Scientist: How does a nanobody grip a site where greasy side chains sit among charged ones and exposed backbone? The target is a Flavobacteriales organic solvent tolerance-like N-terminal domain-containing protein, possibly just one domain of it.

Target: MKNIYALLFIMLSFSFFGQEEIPEISWDDLVIKDFEEATSETGGTFKKAVLTKEQKALDGTKIIMAGNYHVLDNFGSKTYLLSREEIIMHPMQRDEVIRLKMDKDPEIYFGRKLKISGVLHIDTDPEAETIYYITDVKKVKNTGKIEGED

Starting nanobody, numbered sequentially: QVQLQESGGGLVQAGDSLRLSCAASGRTSSIVIMGWFRQAPGKEREFVAGIFWSSGSTHYADFVKGRFTISRDNVKNTVYLQMNSLKPEDTAVYYCAALAFGSPSSTRFLDFYWGQGTQVTVSS

Predicted structure:
């Protein structure tokens, strides 16, 4: 009887203590320090991002990140973005924008600051629209609670 | 890659209206935002108004206070700034600007392109 309660207590402690914390990453973590020139099969030149080992390790991981939310509407084709700075005020480097892969617009207004969670993906293909994109996007409230979690 | 040509500036009296135009050429399919900045003598260049090219969503600096209206003509690749109730403090060189997608050979996602500017002078 005592051994059963001790085991249950240990299991409850491990469950509580073992709760994963989703890391919040910064725009500084995503800065690309180096680009290399590459030539396509058709002879065009492009700049390919060179990732650090730390950046490669972020690929496919769940993260929290904050930025400025934008929707670029090209005649019904919508692109959802998180950016380091407001688009209208600044030219923008390729490492200062993240594409958000979402099924629908979550009614977020232009230029609104937003904190999100999701799975970060890194695409160094020079024909990729963005180096960074996030899937499974969820809003993180000012309380720190991720929308859609109980 | 994007060239911008302004027109419509001039000398007017306080209370008058002017309409500025800016025609874009070159890689116009890459344009995301067009807009206007201004620079008065001895001052830094400041944002006036912007319009998202596809959606037509507009944004204005606070000092505009409903006196200026930005609009676009997608067929002509032209943006307009209608300036009403002009004041002497609106005297400046007005610059057309475009934000466009960077090319694959660029490290930029969005690049700025500037026109040559058009002088607006408002006398009292």
């Amino acid at each position: 009887m005592k051994n059963i309660y001790a085991l249950l207590f240990i299991m409850l402690s491990f469950s509580f203590f073992g709760q994963e914390e989703i890391p919040e990453i910064s725009w500084d973590d995503l800065v690309i320090k180096d680009f290399e020139e590459a030539t396509s099969e058709t002879g065009g030149t492009f700049k390919k991002a060179v990732l650090t080992k730390e950046q490669k390790a972020l690929d496919g991981t769940k993260i929290i990140m904050a930025g400025n939310y934008h929707v670029l509407d090209n005649f019904g084709s919508k692109t959802y973005l998180l950016s380091r700075e407001e688009i209208i005020m600044h030219p923008m480097q390729r490492d200062e924008v993240i594409r958000l892969k979402m099924d629908k617009d979550p009614e977020i207004y232009f230029g609104r600051k937003l904190k999100i969670s999701g799975v970060l993906h890194i695409d160094t293909d020079p024909e990729a629209e963005t180096i960074y994109y996030i899937t499974d996007v969820k809003k993180v409230k000012n309380t720190g609670k991720i929308e859609g979690e109980d | 890659q994007v060239q911008l040509q302004e027109s419509g500036g001039g000398l007017v009296q306080a209370g008058d209206s002017l309409r500025l135009s800016c025609a874009a050429s070159g890689r116009t399919s890459s344009i995301v935002i067009m807009g206007w900045f201004r620079q008065a003598p001895g001052k830094e260049r400041e944002f006036v108004a912007g319009i998202f090219w596809s959606s037509g969503s507009t944004h204005y600096a606070d000092f505009v206070k409903g006196r200026f209206t930005i609009s676009r003509d997608n067929v002509k690749n032209t943006v307009y700034l209608q300036m009403n109730s002009l004041k002497p403090e609106d005297t400046a060189v007005y610059y057309c600007a475009a934000l466009a997608f960077g090319s694959p050979s660029s490290t930029r996602f969005l690049d700025f392109y500037w026109g040559q500017g058009t002088q607006v002078t408002v006398s009292s």

Colleague: It has to bury nonpolar surface without stranding polar groups. All structures and binding effects here are computed, not measured.

Scientist: What does p.Pro104Ile do in the binder's CDR3 loop?

Colleague: It underperforms in silico. Pro104 makes a backbone hydrogen bond with target Lys47, whereas the variant cannot be placed reliably. Proline's rigidity may hold the loop in shape.

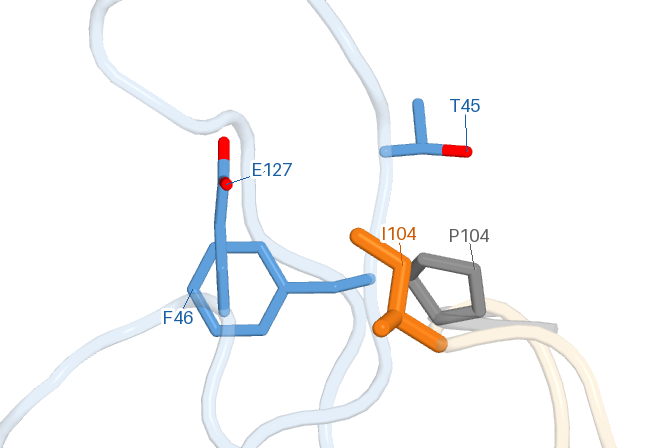
Replacement p.Pro104Ile with target Thr45, Phe46 and Glu127; close-ups show old side chains gray, new ones orange and target residues blue. In every panel, a dashed line is a polar contact in that particular model; the description keeps to bonds found in a majority of the models.

Scientist: And p.Ala97Val, at the base of CDR3?

Colleague: Predicted binding is essentially unchanged. Neither residue keeps contact with the target, so alanine stays.

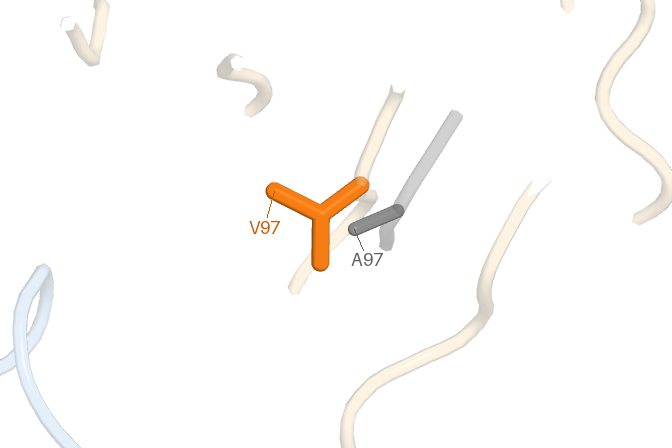
Replacement p.Ala97Val, with no target residue close enough to draw.

Scientist: What about p.Ser55Gly in CDR2?

Colleague: It is predicted to boost binding greatly and becomes the baseline. Neither residue holds the target, but binder Phe52 gains target His70 while binder Leu110 loses target Ile87. Glycine may ease the loop's turn, though the contacts hardly explain so large an effect.

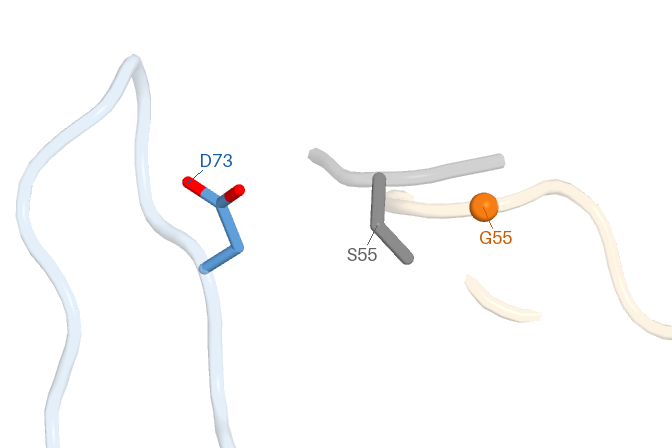
Replacement p.Ser55Gly with target Asp73.

Scientist: How about p.Ile33Val + p.Asp111Ser, in CDR1 and CDR3?

Colleague: The pair underperforms badly in silico. Ile33 rests against target Ile88 and Met89, but the shorter valine keeps only Ile88. Serine loses aspartate's faint contact with target Pro91. Binder Phe37 and Leu99 also release Met89, whose exposure may be costly.

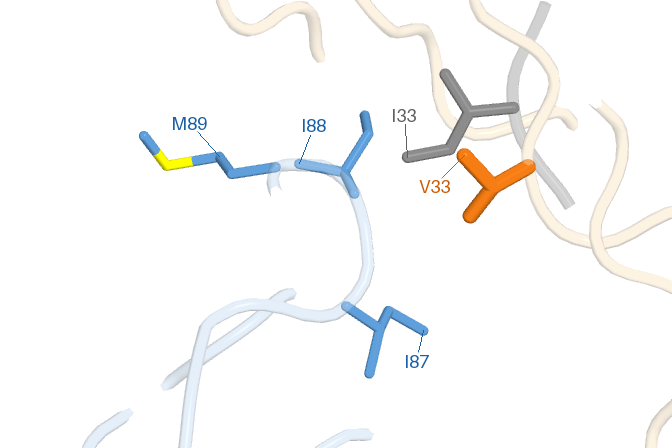
Replacement p.Ile33Val with target Ile87, Ile88 and Met89.

Scientist: And p.Ile33Gly + p.Phe109Trp?

Colleague: Together they are predicted to diminish binding sharply. In CDR3, Phe109 nestles among target Leu81, Met92, Arg94 and Val97. Tryptophan keeps these, adds Leu72 and Thr130, and hydrogen-bonds to Glu129's backbone. Gly33, however, only grazes target Met89. Losing that cover may outweigh the gains, but the effects cannot be separated.

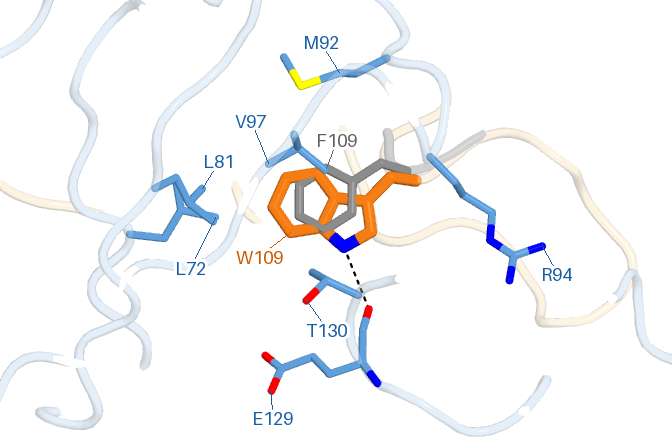
Replacement p.Phe109Trp with target Leu72, Leu81, Met92, Arg94, Val97, Glu129 and Thr130.

Scientist: What comes of p.Ser105Arg in CDR3?

Colleague: It matches the baseline in silico and is not kept. Serine skims target Thr45, Phe46 and Lys47; arginine leans on Thr45 without finding a salt bridge.

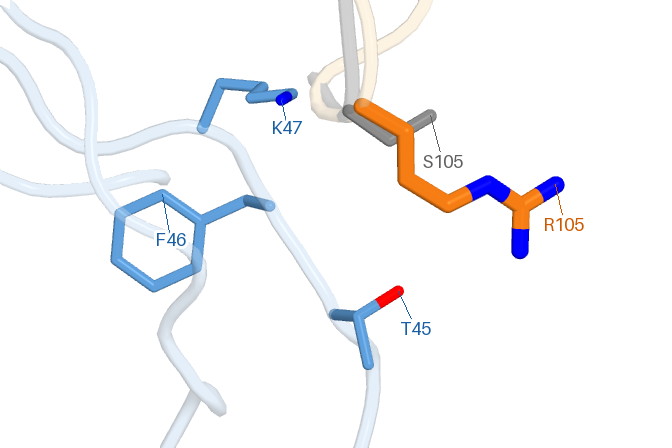
Replacement p.Ser105Arg with target Thr45, Phe46 and Lys47.

Scientist: Further along, p.Thr107Pro?

Colleague: This variant heavily underperforms in silico. Proline keeps threonine's contact with target Phe35 and its backbone bond to Arg94, but loses Lys47 and the hydrogen bond to Gln93. Binder Arg108 leaves Gln93 too. Proline has no hydrogen-bond donor, which probably matters on this polar stretch.

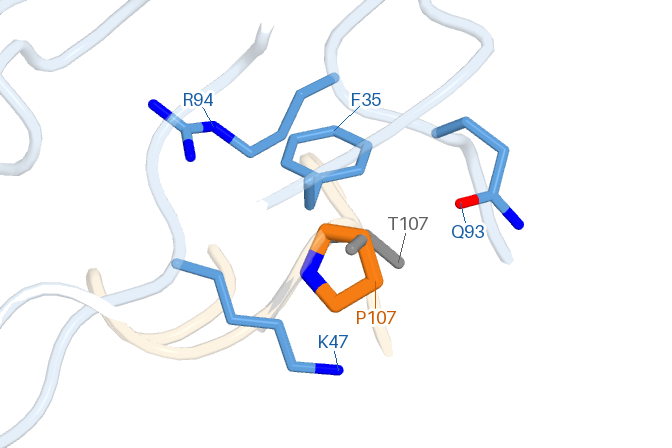
Replacement p.Thr107Pro with target Phe35, Lys47, Gln93 and Arg94.

Scientist: And p.Phe109Pro?

Colleague: It is predicted to diminish binding severely, and no dependable pose emerges. Proline cannot fill the aromatic ring's pocket, and its missing amide hydrogen may disrupt backbone pairing with target Met92.

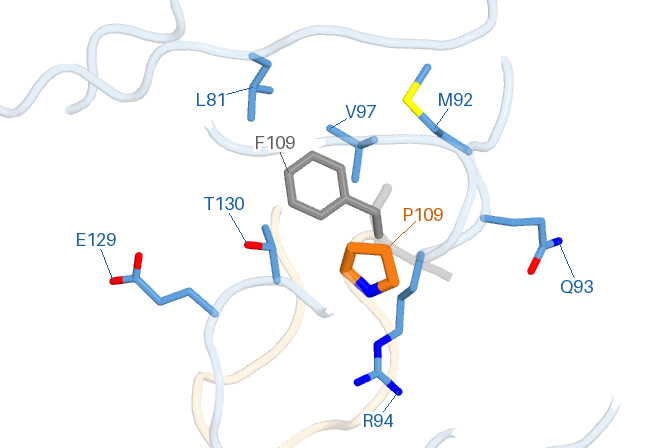
Replacement p.Phe109Pro, overlaid on the baseline pose, with target Leu81, Met92, Gln93, Arg94, Val97, Glu129 and Thr130.

Scientist: What about p.Ala97Tyr + p.Phe109Gly?

Colleague: The combination underperforms in silico. Gly109 retains the backbone bond to target Met92 but empties the pocket. Where Ala97 now grazes target Met89, tyrosine hydrogen-bonds to Ile88's backbone, and binder Arg27 gains a salt bridge with target Glu129. These polar additions apparently cannot offset the losses.

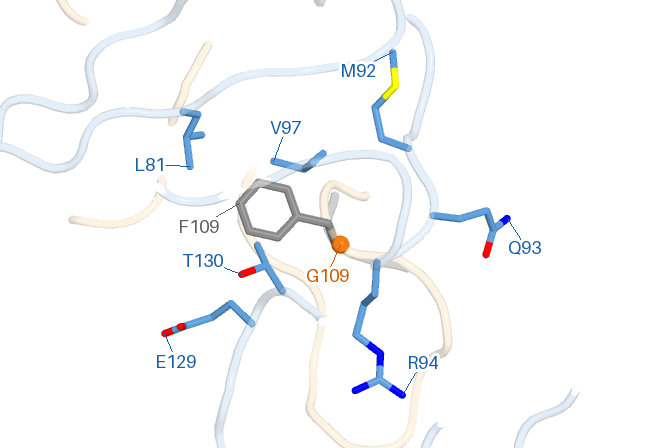
Replacement p.Phe109Gly with target Leu81, Met92, Gln93, Arg94, Val97, Glu129 and Thr130.

Scientist: How does the charge reversal p.Arg108Glu fare?

Colleague: Predicted binding is greatly diminished. Arginine lies along target Pro91 and Gln93, while glutamate merely brushes Met92, Gln93 and Arg94. Arginine's length may matter, and its charge may suit this acidic target.

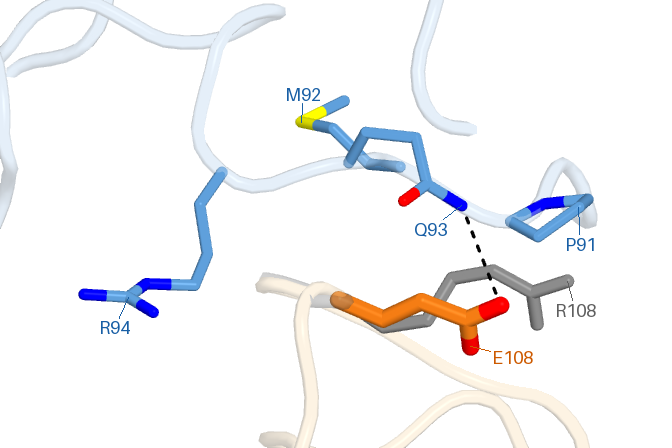
Replacement p.Arg108Glu with target Pro91, Met92, Gln93 and Arg94.

Scientist: And p.Ser54Val + p.Leu99Ile, in CDR2 and CDR3?

Colleague: In silico, they underperform by a wide margin. Ser54 hydrogen-bonds to target Asp73's backbone; valine, lacking a hydroxyl, meets Phe75 instead. Position 99 trades target Met89 and His90 for Ile88, and binder Arg108 loses its hold. Either replacement could be responsible.

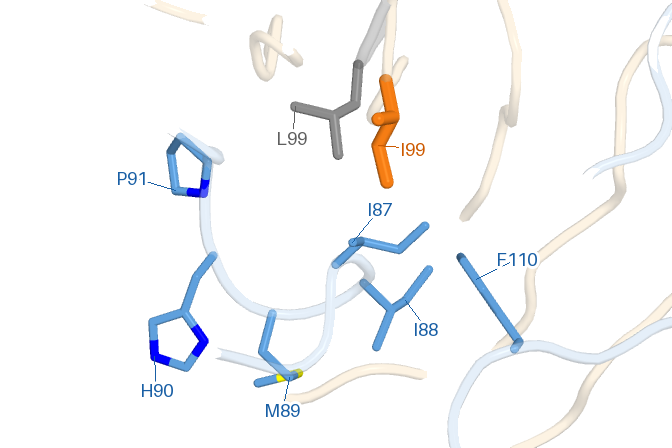
Replacement p.Leu99Ile with target Ile87, Ile88, Met89, His90, Pro91 and Phe110.

Scientist: What about p.Gly55Asp + p.Phe112Leu, in the same loops?

Colleague: This pair outperforms the baseline in silico and replaces it. Asp55 lightly touches target Phe110 and, like glycine, can suit tight turns. Leu112 keeps phenylalanine's contacts with target Met89 and Pro91 but drops His90. Binder Leu110 regains target Ile87, while binder Leu99 loses Met89 and His90. Neither replacement can be credited alone.

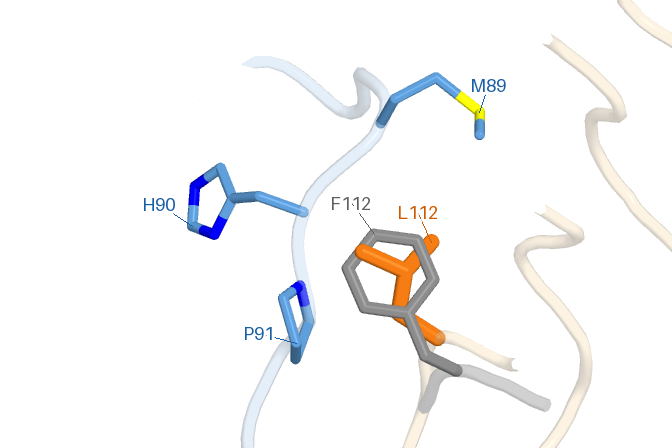
Replacement p.Phe112Leu with target Met89, His90 and Pro91.

Scientist: Then p.Leu112Asp?

Colleague: It is predicted to diminish binding steeply. Aspartate keeps target Pro91 but loses Met89. A carboxylate is probably a poor cover for this greasy spot, which both leucine and phenylalanine reach.

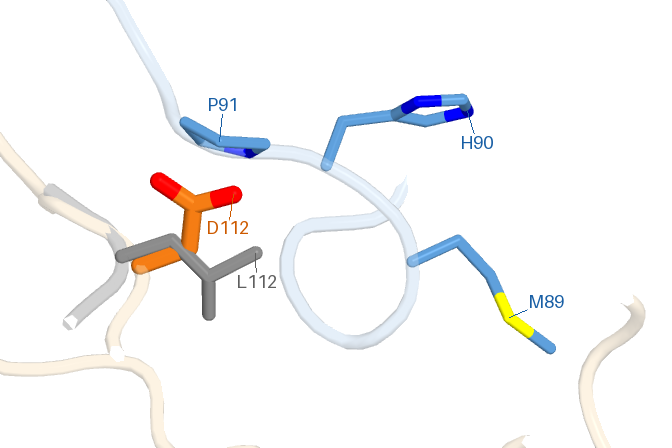
Replacement p.Leu112Asp with target Met89, His90 and Pro91.

Scientist: And p.Phe52Leu + p.Asp55Ser in CDR2?

Colleague: They strongly underperform in silico. Phe52 only skims target Ile87 in this baseline, and leucine settles against target Phe110, which Ser55 does not hold. Binder Arg108 and Leu110 lose target Pro91 and Ile87, respectively. Serine's return may undo the earlier gain at 55, though the missing ring could also matter.

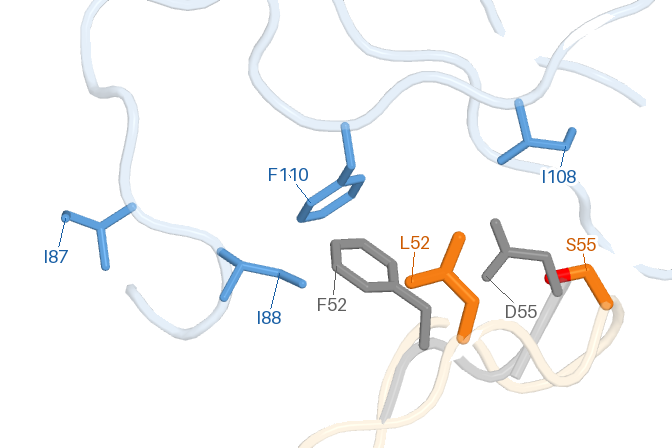
Replacements p.Phe52Leu + p.Asp55Ser with target Ile87, Ile88, Ile108 and Phe110.

Scientist: What does p.Ala97Val do on this baseline?

Colleague: Here it is predicted to boost binding and is carried forward. Both residues just graze target Met89, while binder Phe52 settles onto target Ile87 and binder Pro104 leaves target Phe46. The effect seems indirect and, given the earlier tie, dependent on the surrounding sequence.

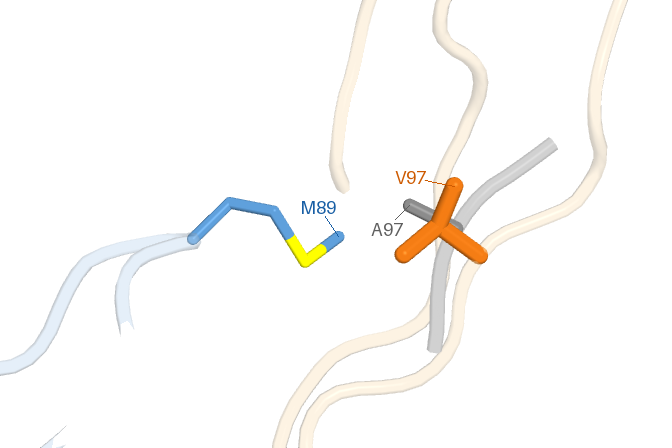
Replacement p.Ala97Val with target Met89.

Scientist: How about p.Ile33Val + p.Arg108Pro?

Colleague: That variant underperforms markedly in silico. Ile33 now spans target Ile87, Ile88 and Met89, whereas valine keeps only Met89. Pro108 gives up target Pro91, and binder Pro104 loses its backbone bond to target Lys47. Both shorter side chains may contribute.

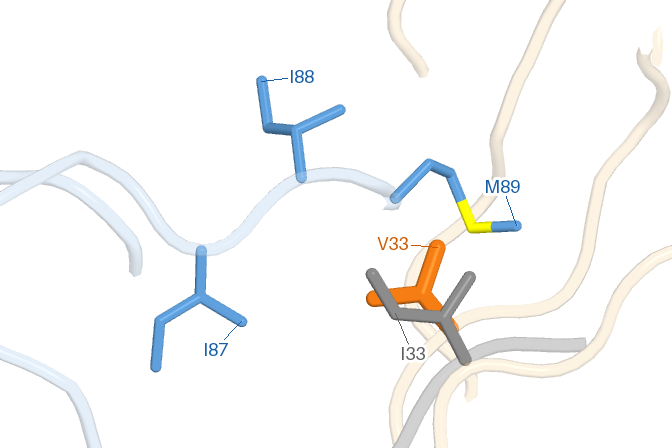
Replacement p.Ile33Val with target Ile87, Ile88 and Met89.

Scientist: And p.Phe101Met in CDR3?

Colleague: Predicted binding holds level, so phenylalanine stays. Methionine loses the ring's contact with target Leu72, and binder Ser29 loses its hydrogen bond to target Asn74, suggesting that these contacts are dispensable.

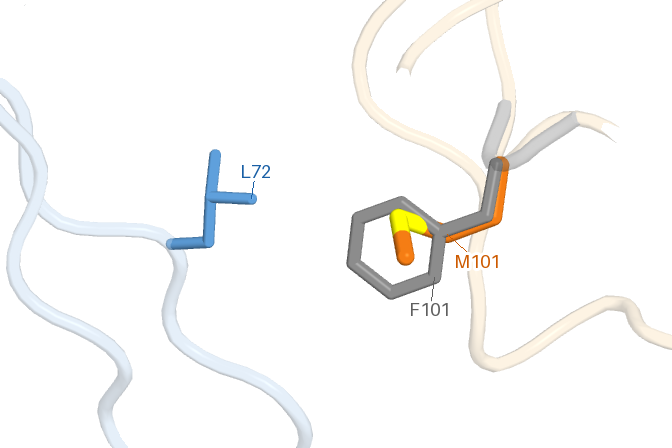
Replacement p.Phe101Met with target Leu72.

Scientist: Which design is best overall?

Colleague: The one carrying p.Ser55Asp + p.Ala97Val + p.Phe112Leu. It far outperforms the start in silico, with a confidently modelled interface.

Final nanobody: QVQLQESGGGLVQAGDSLRLSCAASGRTSSIVIMGWFRQAPGKEREFVAGIFWSDGSTHYADFVKGRFTISRDNVKNTVYLQMNSLKPEDTAVYYCVALAFGSPSSTRFLDLYWGQGTQVTVSS

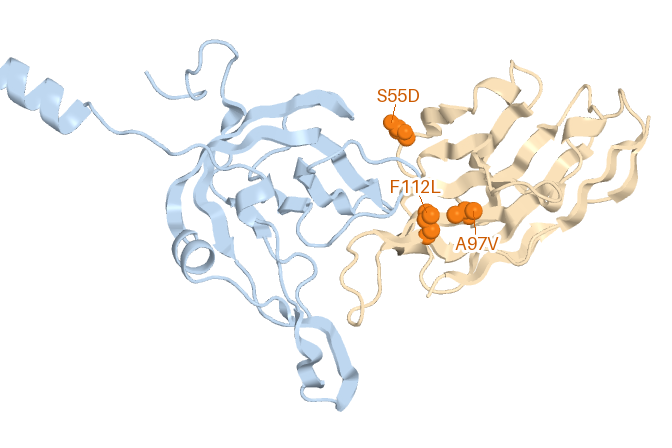
The final complex, with target pale blue, binder pale orange and side chains differing from the start as orange spheres.

Scientist: So what does this target want?

Colleague: The predictions favor a CDR3 whose backbone pairs with target Lys47, Met92 and Arg94. On the binder, that goes with rigid Pro104, hydrogen-bonding Thr107, long, positive Arg108 and aromatic Phe109 in the pocket by target Leu81 and Val97.

They also favor nonpolar cover for target Ile87 through Pro91, supplied by binder Ile33, Phe37, Phe47, Phe52, Leu110 and Leu112, with Val97 nearby. Binder position 55 appears to prefer glycine or aspartate to serine, while 101 and 105 tolerate the replacements tried.

They disfavor proline at binder 107 or 109 and acidic side chains at 108 or 112. Shrinking Ile33 or replacing Phe52, Ser54 or Leu99 also looks risky, though that evidence comes only from paired replacements.